The starting design is a 91-residue minibinder that lies against a largely helical face of its target, a WXG100 family type VII secretion target from Streptosporangiaceae. Nothing here has been assayed: the structures, like every effect on binding, are computed predictions.

Target sequence: MSGPQDQVLIDWKSIRELAVLFDRLGDDVVRRKRAATSLGSAAGLVGGDEEGRAFAEWYTDGFDSLTGAMTRIAEKNFTWAGDLRDFDKLWDHLEHKIISTLPEIPDIPAPPIPQAPPRGVGA

Starting design: DDDLDDDFKEFKKAAKKFVEGAAKHSKNPPLKKLLKSIVKLLKSKDFSPAELKEQVKRVEKLPPGSKLSPSDKIILKFLVNILENLISLSQ

Here is the predicted structure of the unmutated complex.
Amino acid sequence: MSGPQDQVLIDWKSIRELAVLFDRLGDDVVRRKRAATSLGSAAGLVGGDEEGRAFAEWYTDGFDSLTGAMTRIAEKNFTWAGDLRDFDKLWDHLEHKIISTLPEIPDIPAPPIPQAPPRGVGA
Amino acid sequence: DDDLDDDFKEFKKAAKKFVEGAAKHSKNPPLKKLLKSIVKLLKSKDFSPAELKEQVKRVEKLPPGSKLSPSDKIILKFLVNILENLISLSQ
Repeated sequence: MSGPQDQVLIDWKSIRELAVLFDRLGDDVVRRKRAATSLGSAAGLVGGDEEGRAFAEWYTDGFDSLTGAMTRIAEKNFTWAGDLRDFDKLWDHLEHKIISTLPEIPDIPAPPIPQAPPRGVGA
Repeated sequence: DDDLDDDFKEFKKAAKKFVEGAAKHSKNPPLKKLLKSIVKLLKSKDFSPAELKEQVKRVEKLPPGSKLSPSDKIILKFLVNILENLISLSQ
């Protein structure tokens, strides 16, 4: 049972938290890829005979495929985070624009006048 | 945008292929058995991250009498990194 009334049409806190989550996931992938970078040359520690060259080719192909996939995953997570922040910023700007154009003074109808208030105050 | 799900599937597929190759390469029977168990987990569409984490711990704690070749040690360092990344991405 909810005590406070929920009148928010858009949950901005959840959007910002989701953006943080995507950034964190991307950062984790980058960190693990960085930790693996020195292992990319490990195939050079195997002998130069045919078996060693076959192993090195297999290892290098696997390393490149896996680190490439890690890069794409990280980039996509960062893109999601950025897009969510851009959406949040745009909506905040629109909200400010709408609030700033609302009338501040109670609108009591004046007698019908077809034009804006006269300059120099006639009357 | 479902490109991220495709990238994850590609990563999982590449990880499975790498572990399969590592299992074929290894001449250490306990390590070979563990790697085959990991391949079986990765074949499941909905593998359990908790089960995979347990298998990674078993790889890290192989019995002290195990004789690992220099290439096996290099493979294991990289493989543990990859599997931990896969676990993290699936949580």

The binder meets the target mainly through its first and fourth helices. F11, F18, I75 and F78 cover a hydrophobic surface that includes target F55, W58, Y59 and L66, while E10 and E84 form salt bridges with target R72 and R32, respectively. Each candidate is made from the running best, initially this design, and all mutations are in the binder.

The first candidate is L4->N/A14->F/A15->W. L4 rests against target F22, I73 and N77, while A14 and, marginally, A15 touch target L66. Seemingly, the variant's predicted affinity is far lower than that of the running best. No reliable pose emerges; the large aromatic rings may crowd a space that suits alanine, or asparagine may be a poor substitute on a hydrophobic patch.

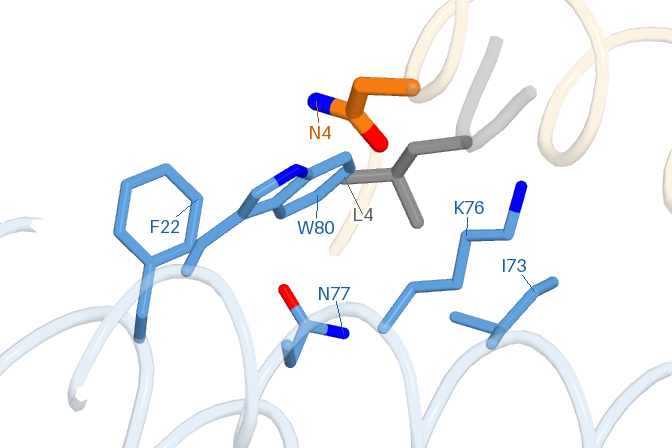
L4->N beside target F22, I73 and N77, with the old side chain gray, the new one orange and target residues blue. Dashes in these pictures mark polar contacts in a single prediction; a bond that most other predictions lack is treated as absent in the text.

In K17->V/G21->D/S88->R, the original K17 has no stable contact, G21 grazes target W58, and S88 grazes target D28 and R32. With these mutations applied, predicted binding is reduced. D21 hydrogen-bonds to target W58, R88 lies on target L25 and forms a salt bridge with D28, and V17 stays clear. These added contacts do not explain the loss.

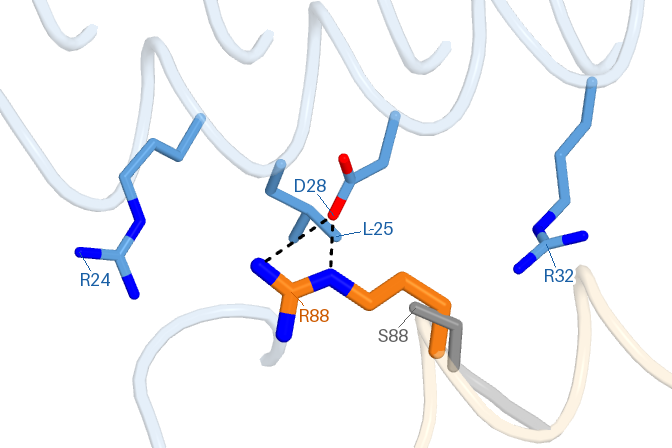
S88->R with target R24, L25, D28 and R32.

L4->M/K77->R/E84->K alters the leucine on target F22, I73 and N77, a lysine on target L39, and the salt-bridge partner of target R32. It would seem that the set leaves modelled affinity lower. R77 keeps its contact, but M4 reaches only target K76, and K84 puts a positive charge beside R32. Lost packing and repulsion are both plausible causes.

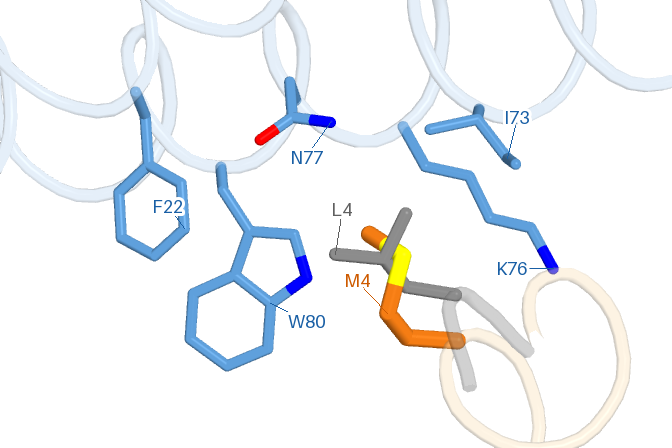
L4->M with target F22, I73, K76 and N77.

A14->I/G21->F/I75->V changes the small residues facing target L66 and W58, along with the isoleucine on target F55 and W58. The variant's computed affinity appears far lower, and it has no dependable pose. Added bulk at 14 or 21 could hold the first helix off the target, although no single mutation can be blamed.

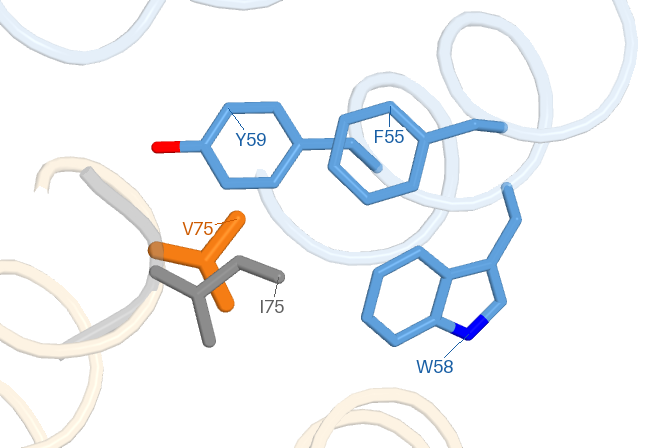
I75->V, with the variant laid onto the earlier design's pose, beside target F55, W58 and Y59.

In D7->Y/F18->V/S88->Y, F18 starts against target W58, Y59 and L66, whereas D7 only brushes target R72 and I73, and S88 target D28 and R32. With this set applied, binding is predicted to weaken. Both tyrosines gain packing, and Y88 hydrogen-bonds to target D28. V18 makes a backbone hydrogen bond to target W58 but no longer reaches Y59, so the missing ring may outweigh the gains at the edges.

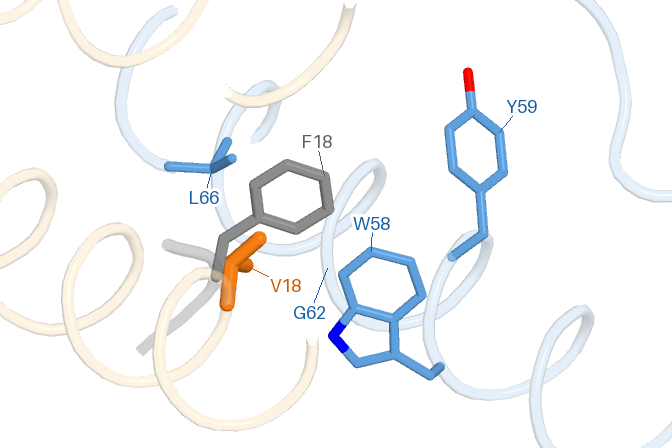
F18->V with target W58, Y59, G62 and L66.

F78->Y modifies a ring enclosed by target A36, L39, Y59, F63 and L66. It would seem that this mutation alone leaves predicted affinity far lower, with no credible pose. Tyrosine adds only a hydroxyl, which probably finds neither room nor a hydrogen-bond partner in this hydrophobic pocket.

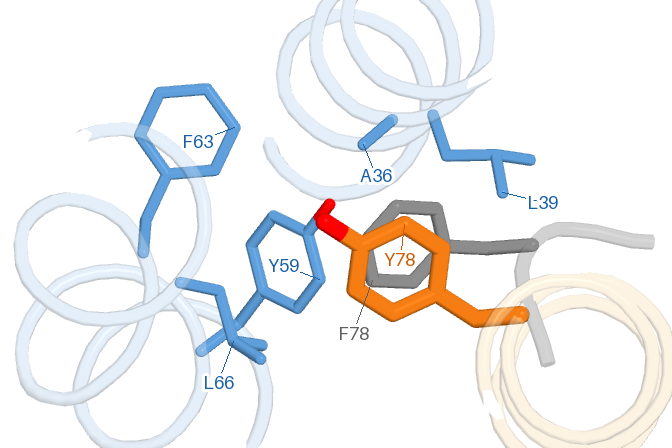
F78->Y with target A36, L39, Y59, F63 and L66.

L4->H/F11->I/A22->I replaces the leucine on target F22, I73 and N77, the phenylalanine spanning target L66, A69, M70 and I73, and the alanine on target W58. Seemingly, the variant's modelled affinity falls far below that of the running best. The complex cannot be placed with confidence. Isoleucine may be too small at 11 or too bulky at 22, and the histidine could also contribute.

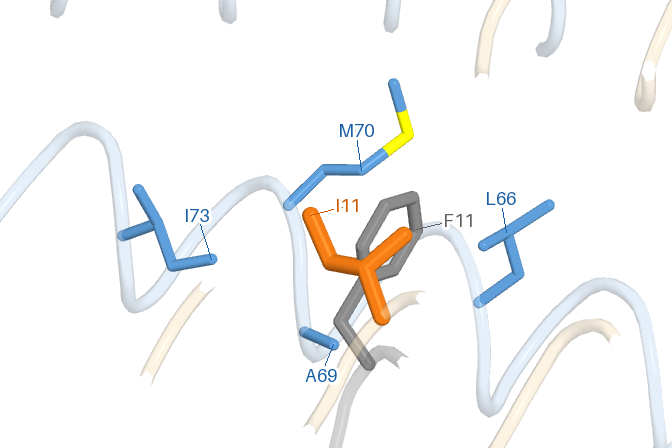
F11->I with target L66, A69, M70 and I73.

I75->V now appears alone, shortening the side chain on target F55 and W58. With it applied, predicted binding is enhanced, and the candidate becomes the running best. V75 keeps both contacts and adds target Y59, while binder F18 gains target G62. Removing a methyl group presumably lets the binder settle closer, which also suggests that the earlier loss with A14->I/G21->F/I75->V came from the other mutations.

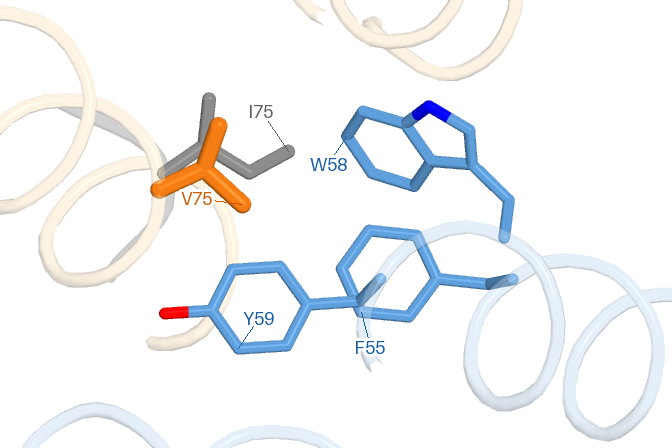
I75->V with target F55, W58 and Y59.

D1->N removes the charge from the terminal side chain that rests on target W80. It would seem that this leaves computed affinity about where it was, and the mutation is not kept. N1 only skims W80, and the salt bridge from binder E10 to target R72 disappears while binder L4 gains target K76. These peripheral contacts apparently matter little or offset one another.

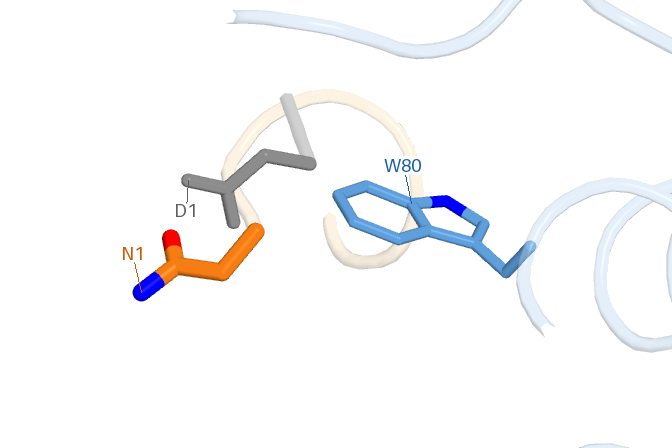
D1->N with target W80.

D1->W/F18->R/A22->L changes the residues on target W80, on the target patch of W58, Y59, G62 and L66, and on target W58, respectively. The variant's predicted affinity is much lower, and no trustworthy pose is found. Burying arginine in a hydrophobic site is a likely cost, possibly compounded by the larger residue at 22.

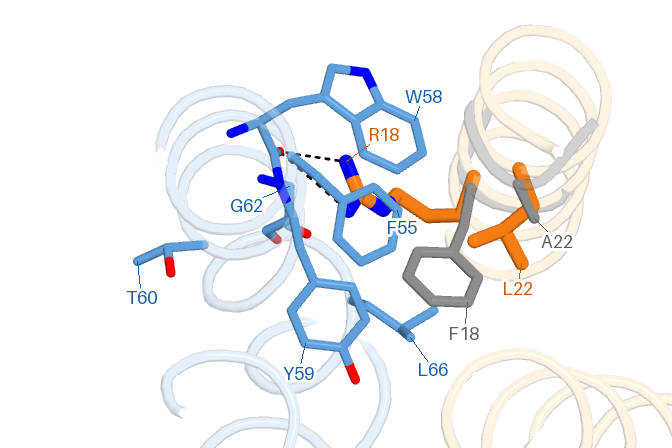
F18->R and A22->L with target F55, W58, Y59, G62 and L66.

In S71->I/I74->V/E84->Y, the serine touches target F55, the isoleucine touches target A42 and L45, and the glutamate by now only grazes target R32. With these applied, modelled binding is sharply reduced. I71 adds target L45 and V46, but V74 loses A42 and Y84 gains nothing. Binder F78 also loses target L39, suggesting a poorer fit against that target loop.

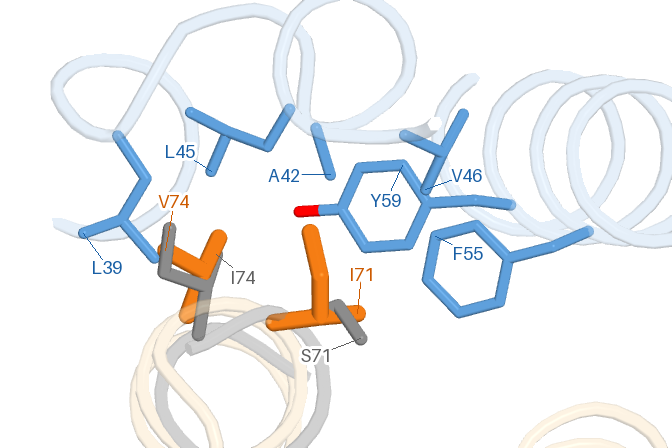
I74->V and S71->I with target L39, A42, L45, V46 and F55.

D1->E/E10->M/S88->E affects the contact with target W80, the salt bridge to target R72 and a slight contact with target R32. It would seem that the combination leaves predicted affinity far lower. E1 makes a backbone hydrogen bond with target Q115, M10 has no lasting contact, and E88 pairs with R32 but sits near the like-charged target D28. That repulsion may contribute; the lost R72 bridge seems insufficient, since it also vanishes with D1->N.

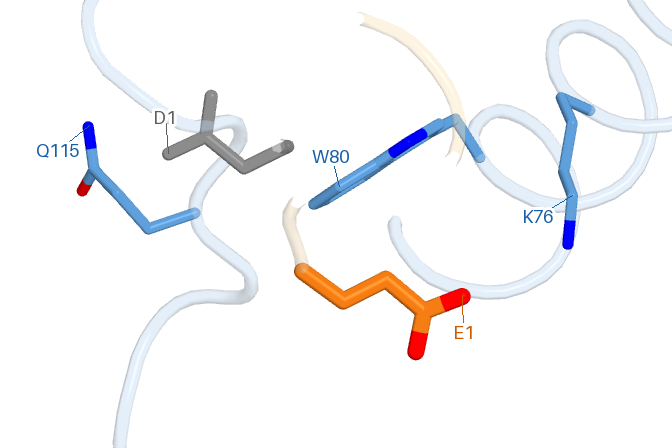
D1->E with target K76, W80 and Q115.

In D1->L/F18->Y/I82->V, the original residues lie on target W80, on target W58, Y59, G62 and L66, and on target L66, respectively. Seemingly, the variant's computed affinity is far lower. L1 shifts to target Q115 and V82 retains L66, but Y18 loses Y59 and G62. The hydroxyl may keep the ring from seating fully, though its effect is not isolated.

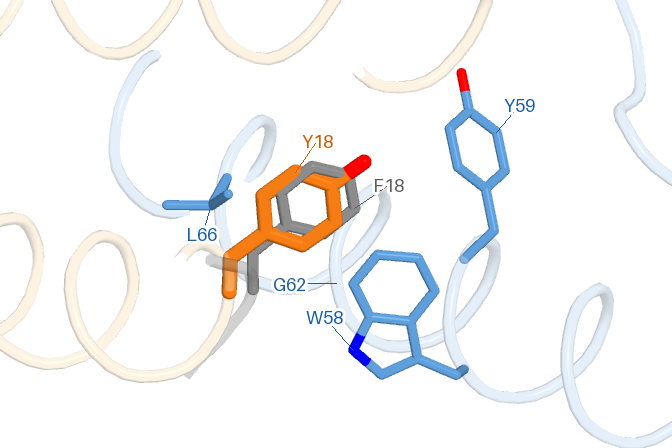
F18->Y with target W58, Y59, G62 and L66.

F18->I changes only the ring on target W58, Y59, G62 and L66. With it applied, predicted binding is greatly reduced, and no convincing pose remains. Hydrophobicity alone is apparently not enough: the flat ring probably fits this surface as a branched chain cannot. Why the earlier V18 candidate retains a pose is unclear.

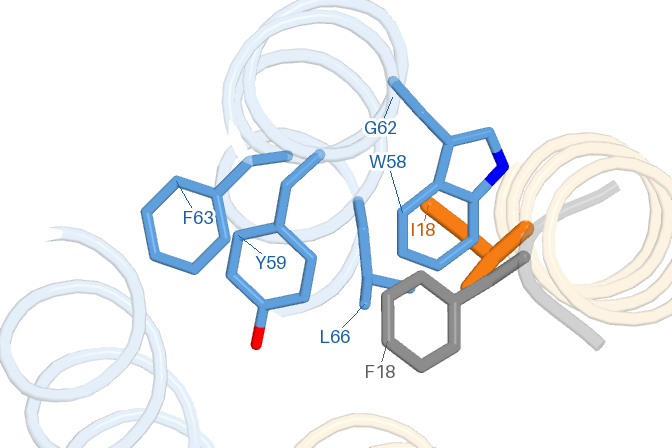
F18->I with target W58, Y59, G62, F63 and L66.

E10->K/V75->M/E84->A replaces the partner of target R72, the valine on target F55, W58 and Y59, and the glutamate grazing target R32. It would seem that these leave modelled affinity much lower. A84 touches R32, but K10 has no steady partner and M75, like the original isoleucine, misses Y59. A longer side chain at 75 and a reversed charge at 10 may both be unfavorable.

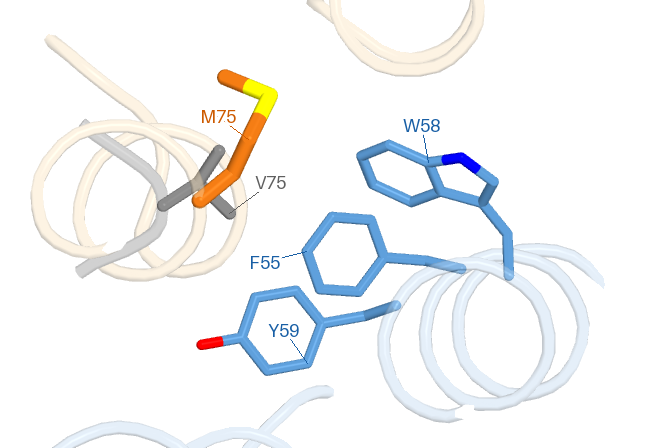
V75->M with target F55, W58 and Y59.

In A15->T/K17->M/L89->H, A15 and K17 lightly touch target L66 and W58, respectively, and L89 lies against target V29 and I73. The variant's affinity is predicted to be lower than that of the running best. T15 remains marginal, M17 makes no stable contact, and H89 exchanges leucine's partners for target L25. The more polar histidine may suit this hydrophobic corner less well.

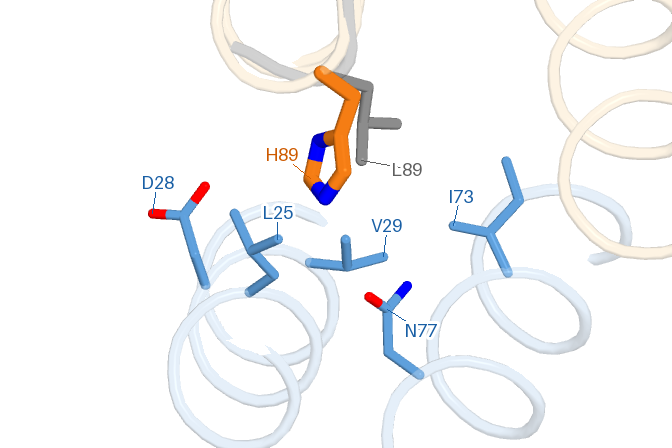
L89->H with target L25, D28, V29 and I73.

I74->L/S88->K/S90->L changes the isoleucine on target A42 and L45, a serine grazing target R32, and a serine with no regular contact. With these applied, predicted binding is enhanced, and all three pass into the new running best. L74 keeps its partners and adds target L39 and Y59. K88 lies against R32 despite their like charges, and L90 stays off the target. Leucine's broader packing at 74 is the likeliest explanation, but it is not tested alone.

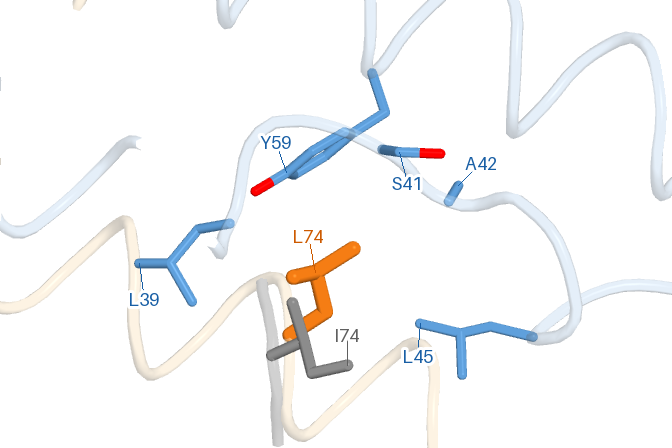
I74->L with target L39, A42, L45 and Y59.

In D7->A/H25->R/N81->I, D7 brushes target R72, I73 and K76, H25 rests on target F55 and W58, and N81 hydrogen-bonds to the backbone of target R32. It would seem that the set leaves computed affinity higher, and it is carried forward. A7 packs against R72 and I73, R25 retains only W58, and I81 trades the hydrogen bond for packing on target R32 and A36. Extra nonpolar contact may account for the gain, though the credit cannot be divided.

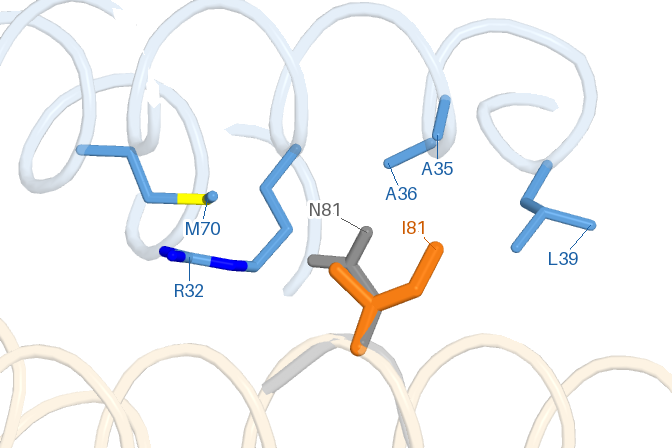
N81->I with target R32, A35, A36 and L39.

This candidate is the best overall. It carries D7->A/H25->R/I74->L/I75->V/N81->I/S88->K/S90->L, has a confidently modelled interface, and is predicted to bind far better than the starting design.

Final design: DDDLDDAFKEFKKAAKKFVEGAAKRSKNPPLKKLLKSIVKLLKSKDFSPAELKEQVKRVEKLPPGSKLSPSDKLVLKFLVIILENLIKLLQ

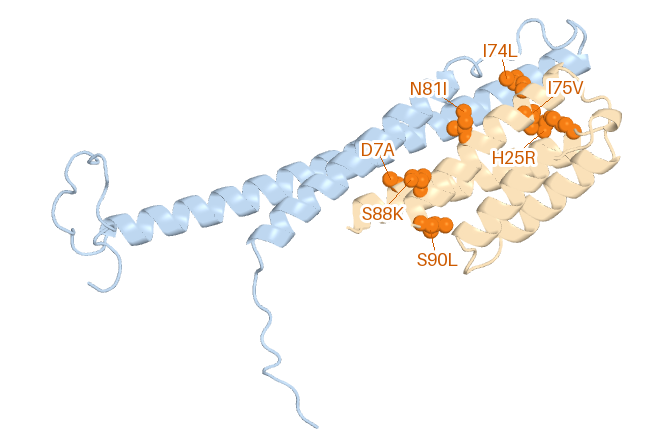
The final complex, with the target pale blue, the binder pale orange and side chains that differ from the start shown as orange spheres.

For this target, the predictions favor a closely fitted hydrophobic core. The clearest preferences, each supported by a single mutation, are phenylalanine at binder position 78 in the pocket lined by target A36, L39, Y59, F63 and L66, phenylalanine at 18 against target W58 and Y59, and a compact valine at 75 against target F55, W58 and Y59. Combined mutations give weaker support for keeping binder F11, L4 and L89, for leucine at 74 against the target's L39 to L45 loop, and for alanine at 7 and isoleucine at 81. The predictions disfavor a hydroxyl on the ring at 78, every tested replacement of F18 and, less certainly, bulk at 14, 21 and 22. Binder E10 still pairs with target R72 in the final design, but polar contacts at the rim are an unreliable guide, and the models give no reason to add them at the expense of core packing.